# Editing an antibody Fv against barstar

The target was barstar (barnase inhibitor) from Actinomadura: MTSLPPWLTLTSDPVRAAVDGHACRTRAALFHEAARALGFPDYFGHNWDAFLDCLRDLDRPVLTVARADELLAEEDPRDLAILLEILAERDVPTTLATASERMPGLRTRLAAALPSPER

The starting Fv, numbered sequentially along each chain, was: VH: QVQLQESGAELMKPGASVKLSCKTSGYTGRFYIIEWLKQRPGHGLEWVGEIFPRFGTTKYNEKFKGRATFTADTSSNMAYMQLSSLTTEDSAIYYCARVAFQTKGPGRYWGQGTSVTVSS VL: DIVMTQSPSSLSVSAGEKVTLSCKSSQSLSWGDNKNNFLAWYQQKPGQAPKLLIYGASTRFSGVPDRFTGSGSGTDFTLTISSVQAEDLAVYYCQNRFYSPRTFGAGTKLELK

Structure prediction before any mutation:
């Protein structure tokens, strides 16, 4: 296994996911699905600043994503990097799940989105 | 209207250091990346690296690592690139570009470029 | 580092002609279903900074005329200008947006007769 931060787990095992990566291939779709799944207020602004602020107001949120290889897959790779940095900043236990045959693709995306190894 | 204003032209001697600046106006989001690019006459574009100011993270093209340093001041919407141990090969136009993460695809904005000339 | 190879290096065409510019990467810029192609096209007019034309290999940036079409996947990409206009005189660059360093191709210079 690669060296992952303690808040992040990858698995190919079956999971009960709050969010489906297939429904979250774009930034806009992710904001819609996350707001539903995490219970963001109806005044949520659907941007990264609002996402960070709403997440800060939650009591010990956790995030489990099915088909995680598809999460933000239609966006610039740095959108996934932003999501990961926000989750890290808030220490949100996060599980990214996908089928074994799709796991190499997910790992490739995470490698591109995470900071350089010397960090 | 998002605009990036780069600092003025620099005339430098070999061995010196230069610090270029990039100021953004018309954008208020906290999540953006500033990329730095180099273009020598008769050559294509070269990615020097990037900084993500909100998190203070940087990535450098290995070709410039150790000589290029990126910093930013988010309160003033300023980004900086310092390039040390200058040689004549560093003579180029240097661009900053801002990658903004909006709901409708990538927002990408370029500065006008800063000319750096290194000569004996 | 990913090598981005553009061809031709230059071409000269008449207004109204269709042109196709090639960009090839040394490694795939996509994974999975090939819909996630992290390739951008830029236009640089003389004396100006580059401007984004196409991102995601095939998506036009806001305000880019319909005559510009990006296509391709994996390692092979094209930019097609369906009816070249006088204002299209420029150098066109492709860029890898997936791997660090985010390398550019050497450019294709488009000239009008």
């Amino acid at each position: 296994m690669t060296s992952l931060p303690p808040w992040l787990t990858l698995t190919s095992d079956p999971v009960r996911a709050a969010v489906d990566g297939h429904a979250c291939r774009t930034r806009a779709a992710l904001f819609h699905e996350a707001a539903r799944a995490l219970g963001f207020p109806d005044y949520f602004g659907h941007n990264w600043d609002a996402f960070l602020d709403c997440l800060r107001d939650l009591d010990r949120p956790v995030l489990t994503v099915a088909r995680a290889d598809e999460l933000l897959a239609e966006e610039d790779p740095r959108d996934l990097a932003i999501l990961l940095e926000i989750l890290a900043e808030r220490d949100v236990p996060t599980t990214l799940a996908t089928a074994s045959e799709r796991m190499p693709g997910l790992r490739t995306r995470l490698a591109a989105a995470l900071p350089s190894p010397e960090r | 209207q998002v605009q990036l204003q780069e600092s003025g032209a620099e005339l430098m001697k070999p061995g010196a250091s230069v610090k270029l600046s990039c100021k953004t106006s018309g954008y208020t989001g906290r999540f953006y990346i500033i990329e730095w690019l180099k273009q020598r006459p008769g050559h294509g574009l070269e990615w020097v690296g990037e900084i993500f100011p909100r998190f203070g993270t940087t990535k450098y093209n290995e070709k410039f690592k150790g000589r290029a340093t990126f910093t930013a001041d988010t309160s003033s919407n300023m980004a900086y690139m310092q390039l040390s141990s200058l040689t004549t090969e560093d003579s180029a136009i240097y661009y900053c570009a801002r990658v903004a993460f909006q709901t409708k695809g990538p927002g990408r904005y370029w500065g006008q470029g800063t000319s750096v000339t290194v000569s004996s | 580092d990913i090598v981005m190879t553009q061809s031709p290096s230059s071409l000269s065409v008449s207004a109204g002609e269709k042109v196709t510019l090639s960009c090839k990467s040394s490694q795939s810029l996509s994974w999975g279903d090939n819909k996630n192609n992290f390739l951008a096209w830029y236009q640089q007019k003389p004396g100006q900074a580059p401007k984004l034309l196409i991102y995601g290999a095939s998506t036009r940036f806001s305000g880019v005329p319909d005559r510009f079409t990006g296509s391709g996947s994996g390692t092979d990409f094209t930019l097609t200008i369906s009816s070249v206009q006088a204002e299209d005189l420029a150098v066109y660059y492709c860029q890898n947006r997936f791997y660090s360093p985010r390398t550019f191709g050497a450019g294709t210079k488009l000239e009008l007769k």

All structures and binding outcomes described here were computed rather than measured.

## Candidate 1: VH E50M

The predicted effect of VH E50M on binding, judged against the parent sequence, was a large reduction. Glu50, in CDR-H2, had formed a salt bridge with barstar Arg78, and with methionine there the complex could not be modelled reliably. An uncharged side chain offers the arginine no counter-charge, which probably explains the loss.

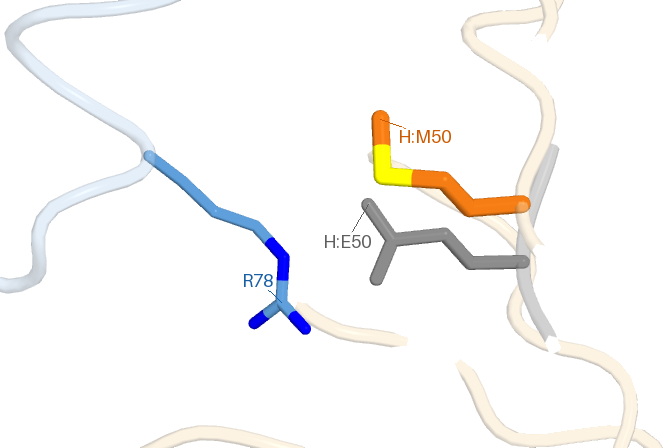
VH E50M beside barstar Arg78, with the old side chain in gray, the new one in orange and target residues in blue. Dashes in these pictures mark polar contacts in a single prediction; the text goes by what most predictions agree on, which may be fewer bonds.

## Candidate 2: VH F101E + Q102S

Per the model, binding moved downward after VH F101E + Q102S, both in CDR-H3. Phe101 had packed against barstar Asp76, Arg78, Asp79 and Ile82. The glutamate lay instead against the target's Asn47 and Trp48, making hydrogen bonds involving the backbone to Arg27 and Trp48, but sitting near the like-charged Asp49. VH Gln102 had only grazed Arg27, and serine made no lasting contact. Losing the ring seemed the likelier cost, though neither edit was tested alone.

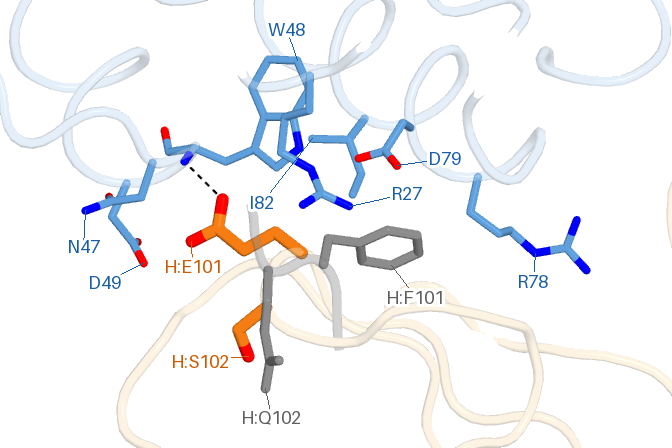
VH F101E + Q102S among barstar Arg27, Trp48, Asp49, Arg78 and Ile82.

## Candidate 3: VH R54K

Predicted binding by the VH R54K variant trailed far behind that of the parent sequence. Arg54, in CDR-H2, had made a salt bridge with barstar Glu89 while lying close to barstar Arg56. Lysine kept the charge yet gave no dependable model of the complex, so charge alone was apparently insufficient.

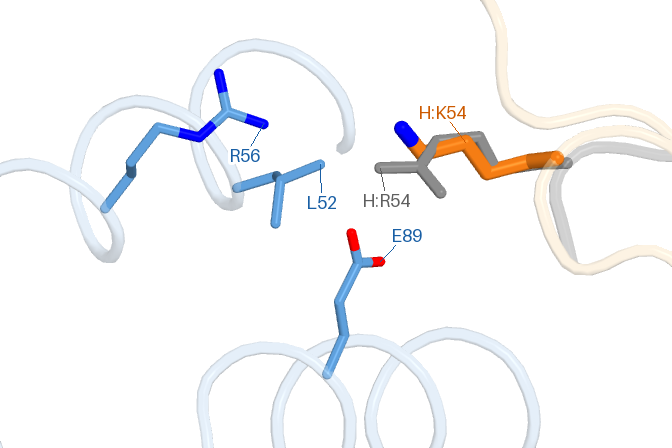
VH R54K with barstar Leu52, Arg56 and Glu89.

## Candidate 4: VH R54Y

With VH R54Y, the modelled complex held about as well as before. Tyrosine replaced the salt bridge to barstar Glu89 with a hydrogen bond and removed the like-charge pairing with Arg56. Arginine and tyrosine both carry a flat, hydrogen-bonding group that lysine lacks, which may be what this position needs. The parent sequence kept Arg54.

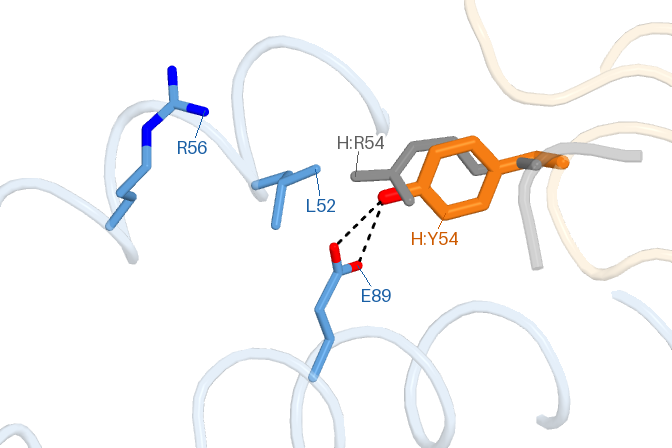
VH R54Y with barstar Leu52, Arg56 and Glu89.

## Candidate 5: VH F31Y + VL R102Y

Edited by VH F31Y + VL R102Y, the Fv was expected to bind about as strongly as the parent sequence. VH Phe31, in CDR-H1, had packed on barstar Trp48, Asp49, Leu52, Ile82 and Ile86, and tyrosine kept all but Leu52. In CDR-L3, VL Tyr102 just brushed barstar Arg78, where the arginine had placed a like charge.

VH Glu35 gained a salt bridge to Arg78, but VH Arg108 also came near that residue, and VL Arg97 lost its salt bridge to barstar Asp76. Gains and losses may have cancelled, and neither edit was kept.

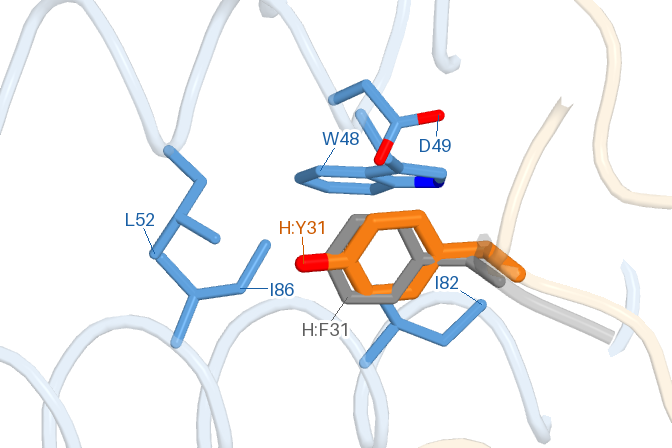
VH F31Y with barstar Trp48, Asp49, Leu52, Ile82 and Ile86.

## Candidate 6: VH F52V

The effect of VH F52V on computed binding was a reduction. Phe52, in CDR-H2, had rested on barstar Ile82, and the valine variant could not be placed on the target with confidence. Valine is also hydrophobic, but was probably too short to cover that helical surface.

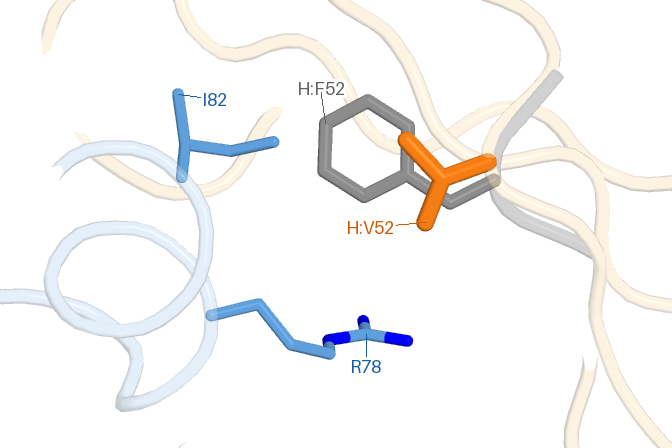
VH F52V near barstar Arg78 and Ile82.

## Candidate 7: VH T103M

After VH T103M, predicted binding moved neither up nor down appreciably. Threonine and methionine alike only skimmed barstar Arg27 from CDR-H3, suggesting that this side chain contributed little. The VH Glu35 salt bridge to barstar Arg78 appeared again, with VL Arg97 now near that arginine too. The edit was not retained.

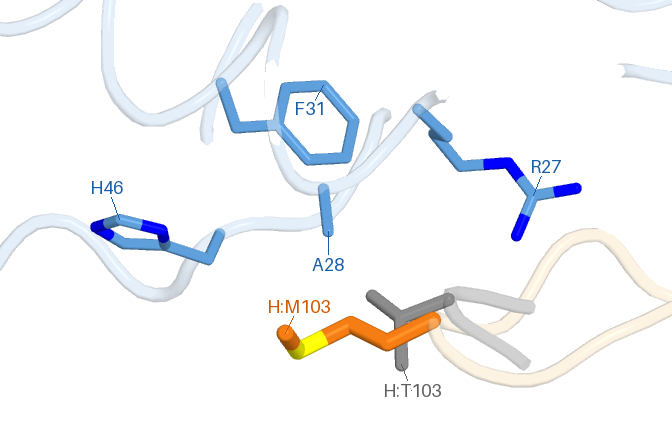
VH T103M near barstar Arg27, Ala28, Phe31 and His46.

## Candidate 8: VH R108T

Modelled binding by the VH R108T variant surpassed that of the parent sequence. Neither residue at this CDR-H3 position held a steady contact with the target. VH Glu35 bridged to barstar Arg78 and VL Arg97 approached it, but both changes had occurred in candidate 7 without benefit. The contacts therefore did not explain the gain, although shedding a positive charge in the neighbourhood of Arg78 may have helped. R108T was carried forward.

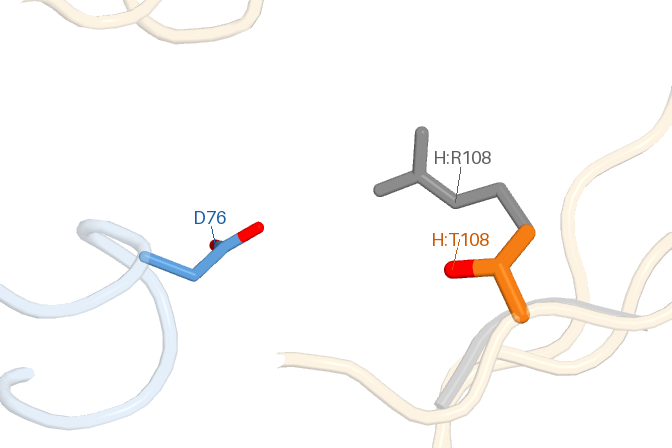
VH R108T with barstar Asp76.

## Candidate 9: VL F61Y

With VL F61Y, the predicted complex stayed about as strong as before. This CDR-L2 position had no persistent target contact with either ring, so the added hydroxyl had no evident partner on barstar. The parent sequence was unchanged.

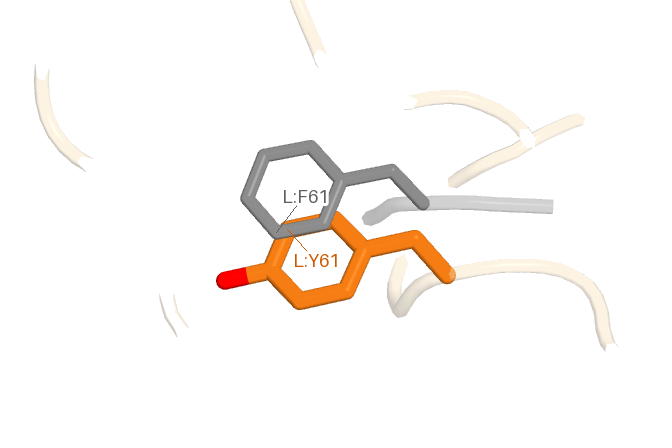
VL F61Y, with no target residue close enough to be drawn.

## Candidate 10: VL F38Y

Given VL F38Y, the Fv was predicted to bind more strongly than the parent sequence. Phe38, in CDR-L1, had packed on barstar Glu75, Asp76 and Pro77. Tyrosine stayed on Pro77 and hydrogen-bonded to the backbone of barstar Ala73, while VL Asn36 lost its own bond to that backbone. A ring that both covers the proline and anchors the adjoining loop plausibly suited this site better. F38Y joined the parent sequence.

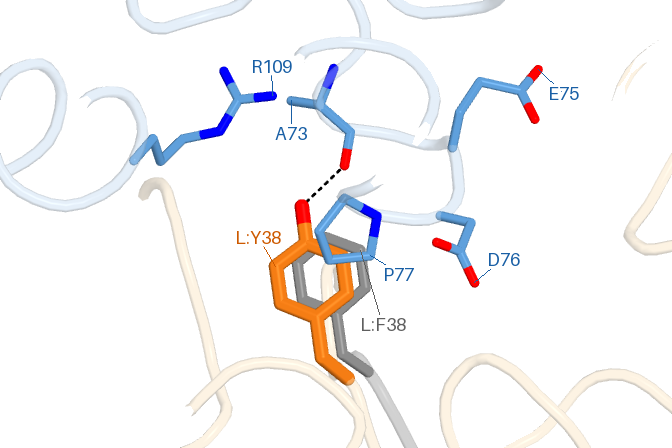
VL F38Y with barstar Ala73, Glu75, Asp76 and Pro77.

## Candidate 11: VH F52Y + K104F

The computed effect of VH F52Y + K104F was a reduction in binding. Tyr52 packed on barstar Ile82, as phenylalanine had. In CDR-H3, Lys104 had made glancing contact with barstar Arg27, whereas Phe104 made no steady contact, and neighbouring VH Thr103 lost its backbone hydrogen bond to Arg27. A disturbed loop or a poorly accommodated hydroxyl could each have been responsible.

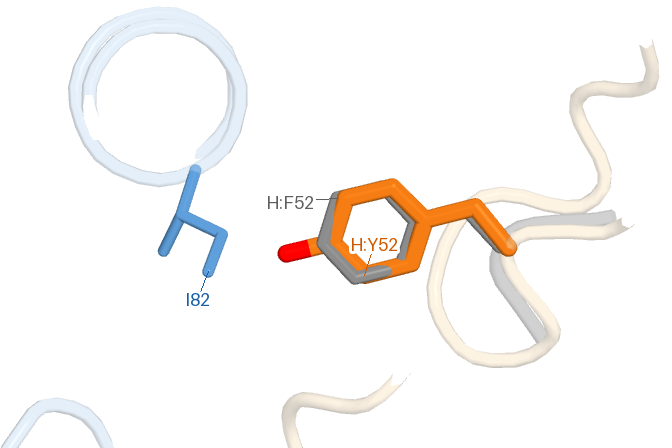
VH F52Y beside barstar Ile82.

## Candidate 12: VH K59N + VL W31A

Per the model, VH K59N + VL W31A moved binding upward. VH Lys59, in CDR-H2, had hydrogen-bonded to the backbone of barstar Ala112, and asparagine gave up that contact. In CDR-L1, VL Trp31 had lain on barstar Thr108, while alanine packed on Arg109. Less bulk or less positive charge may have eased the fit against this arginine-bearing helix, but the edits were not separated. Both were carried forward.

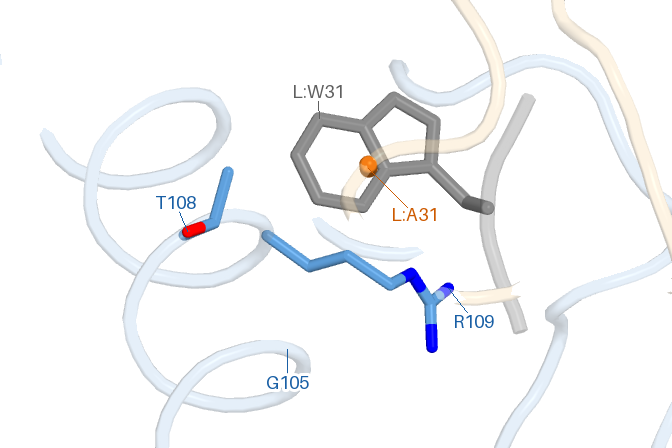
VL W31A with barstar Gly105, Thr108 and Arg109.

## Candidate 13: VH F52Q + F101E

Predicted binding by the VH F52Q + F101E variant trailed that of the parent sequence. Phe52 had been packing on barstar Arg78 and Ile82, whereas glutamine only grazed Glu85. Glu101 repeated its behaviour in candidate 2, leaving the Ile82 patch and settling near barstar Asp49. VH Thr57 gained a hydrogen bond to the target's Glu85, but that presumably could not make up for taking both rings off Ile82.

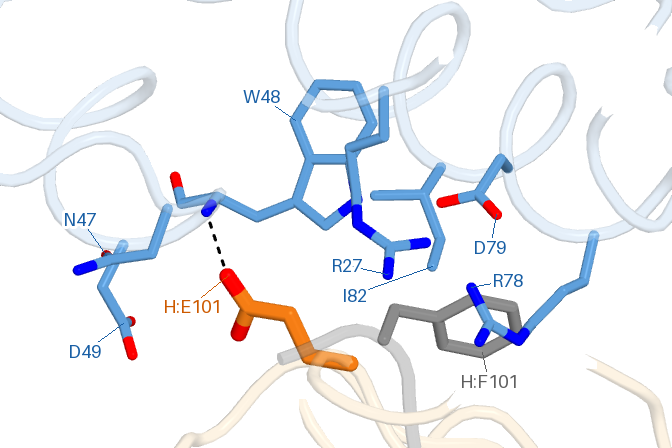
VH F101E among barstar Arg27, Trp48, Asp49, Arg78 and Ile82.

## Candidate 14: VH F31V

Owing to VH F31V, the modelled complex strengthened. Valine gave up the phenylalanine's contacts with barstar Leu52 and Ile86, kept Trp48, Asp49 and Ile82, and added a backbone hydrogen bond to Asp49. Its neighbours also made new contacts, with VH Ile33 packing on barstar Ile82, VH Phe52 on Glu85 and VH Arg54 on Leu52. The smaller side chain probably let both loops seat more closely, which the bulky tyrosine of candidate 5 would not have allowed. F31V was kept.

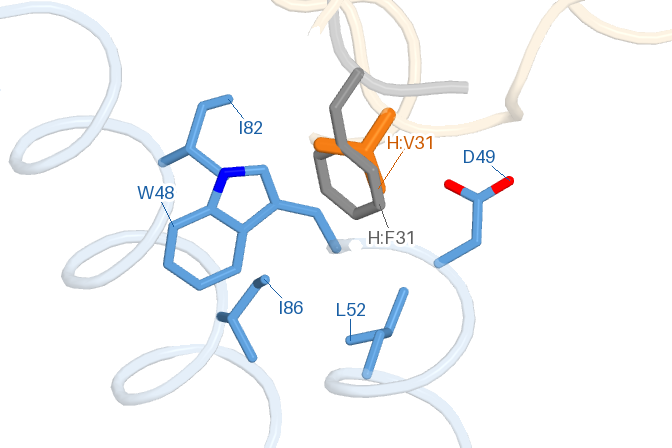
VH F31V with barstar Trp48, Asp49, Leu52, Ile82 and Ile86.

## Candidate 15: VL N34W

Edited by VL N34W, the Fv was expected to bind about as strongly as the parent sequence. Asn34, in CDR-L1, had made no steady target contact. Tryptophan reached barstar Asp69, and VL Asn36 gained a hydrogen bond to barstar Arg25. Laying a ring on an acidic side chain apparently added little, and the edit was not retained.

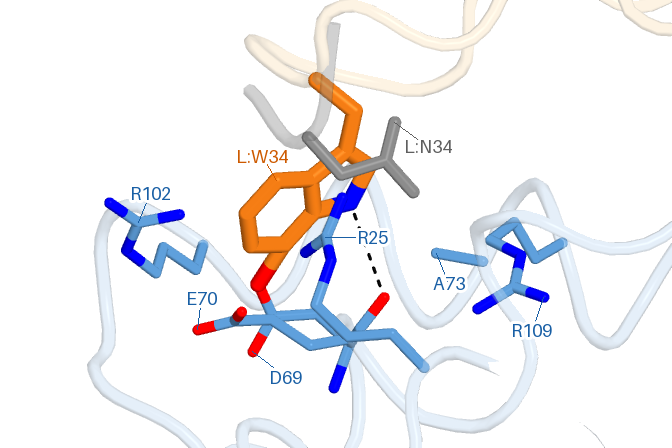
VL N34W near barstar Arg25, Asp69, Glu70 and Ala73.

## The resulting design

The best design was candidate 14, carrying VH F31V + K59N + R108T and VL W31A + F38Y. It was predicted to bind far better than the starting Fv, through a confidently modelled interface.

Its sequence was: VH: QVQLQESGAELMKPGASVKLSCKTSGYTGRVYIIEWLKQRPGHGLEWVGEIFPRFGTTNYNEKFKGRATFTADTSSNMAYMQLSSLTTEDSAIYYCARVAFQTKGPGTYWGQGTSVTVSS VL: DIVMTQSPSSLSVSAGEKVTLSCKSSQSLSAGDNKNNYLAWYQQKPGQAPKLLIYGASTRFSGVPDRFTGSGSGTDFTLTISSVQAEDLAVYYCQNRFYSPRTFGAGTKLELK

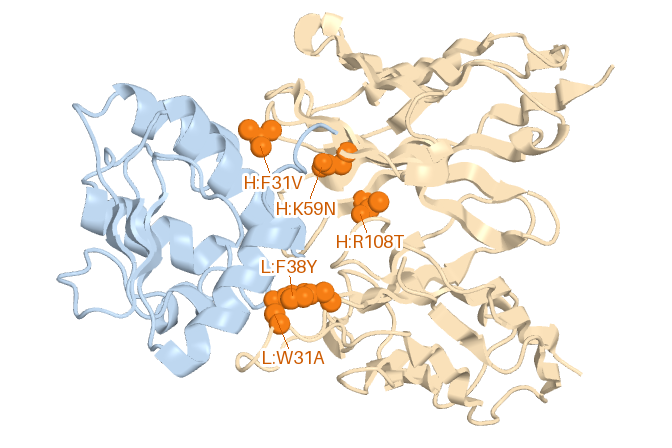
The whole final complex, with barstar in pale blue, the Fv in pale orange and side chains that differ from the start as orange spheres.

## What this barstar wants from a binder

The predictions favored hydrophobic cover around barstar Ile82, supplied by phenylalanines at VH 52 and 101, Ile33 and a compact valine at VH 31. Around that core they favored an acid at VH 50 for barstar Arg78, and arginine or tyrosine at VH 54 for Glu89. Salt bridges from VH Arg30 to barstar Asp49 and Asp53, and from VL Arg97 to Asp76, were present in the final model but were never tested by an edit.

Toward the edges, the models preferred tyrosine at VL 38 for barstar Pro77 and the Ala73 backbone, threonine over arginine at VH 108, and VH Asn59 with VL Ala31 as a pair. They argued against methionine at VH 50, lysine at VH 54 and valine at VH 52. Polar replacements at VH 52 and 101 also fared worse, though only ever alongside another edit. Larger side chains at VH 103 and VL 34 brought no predicted gain.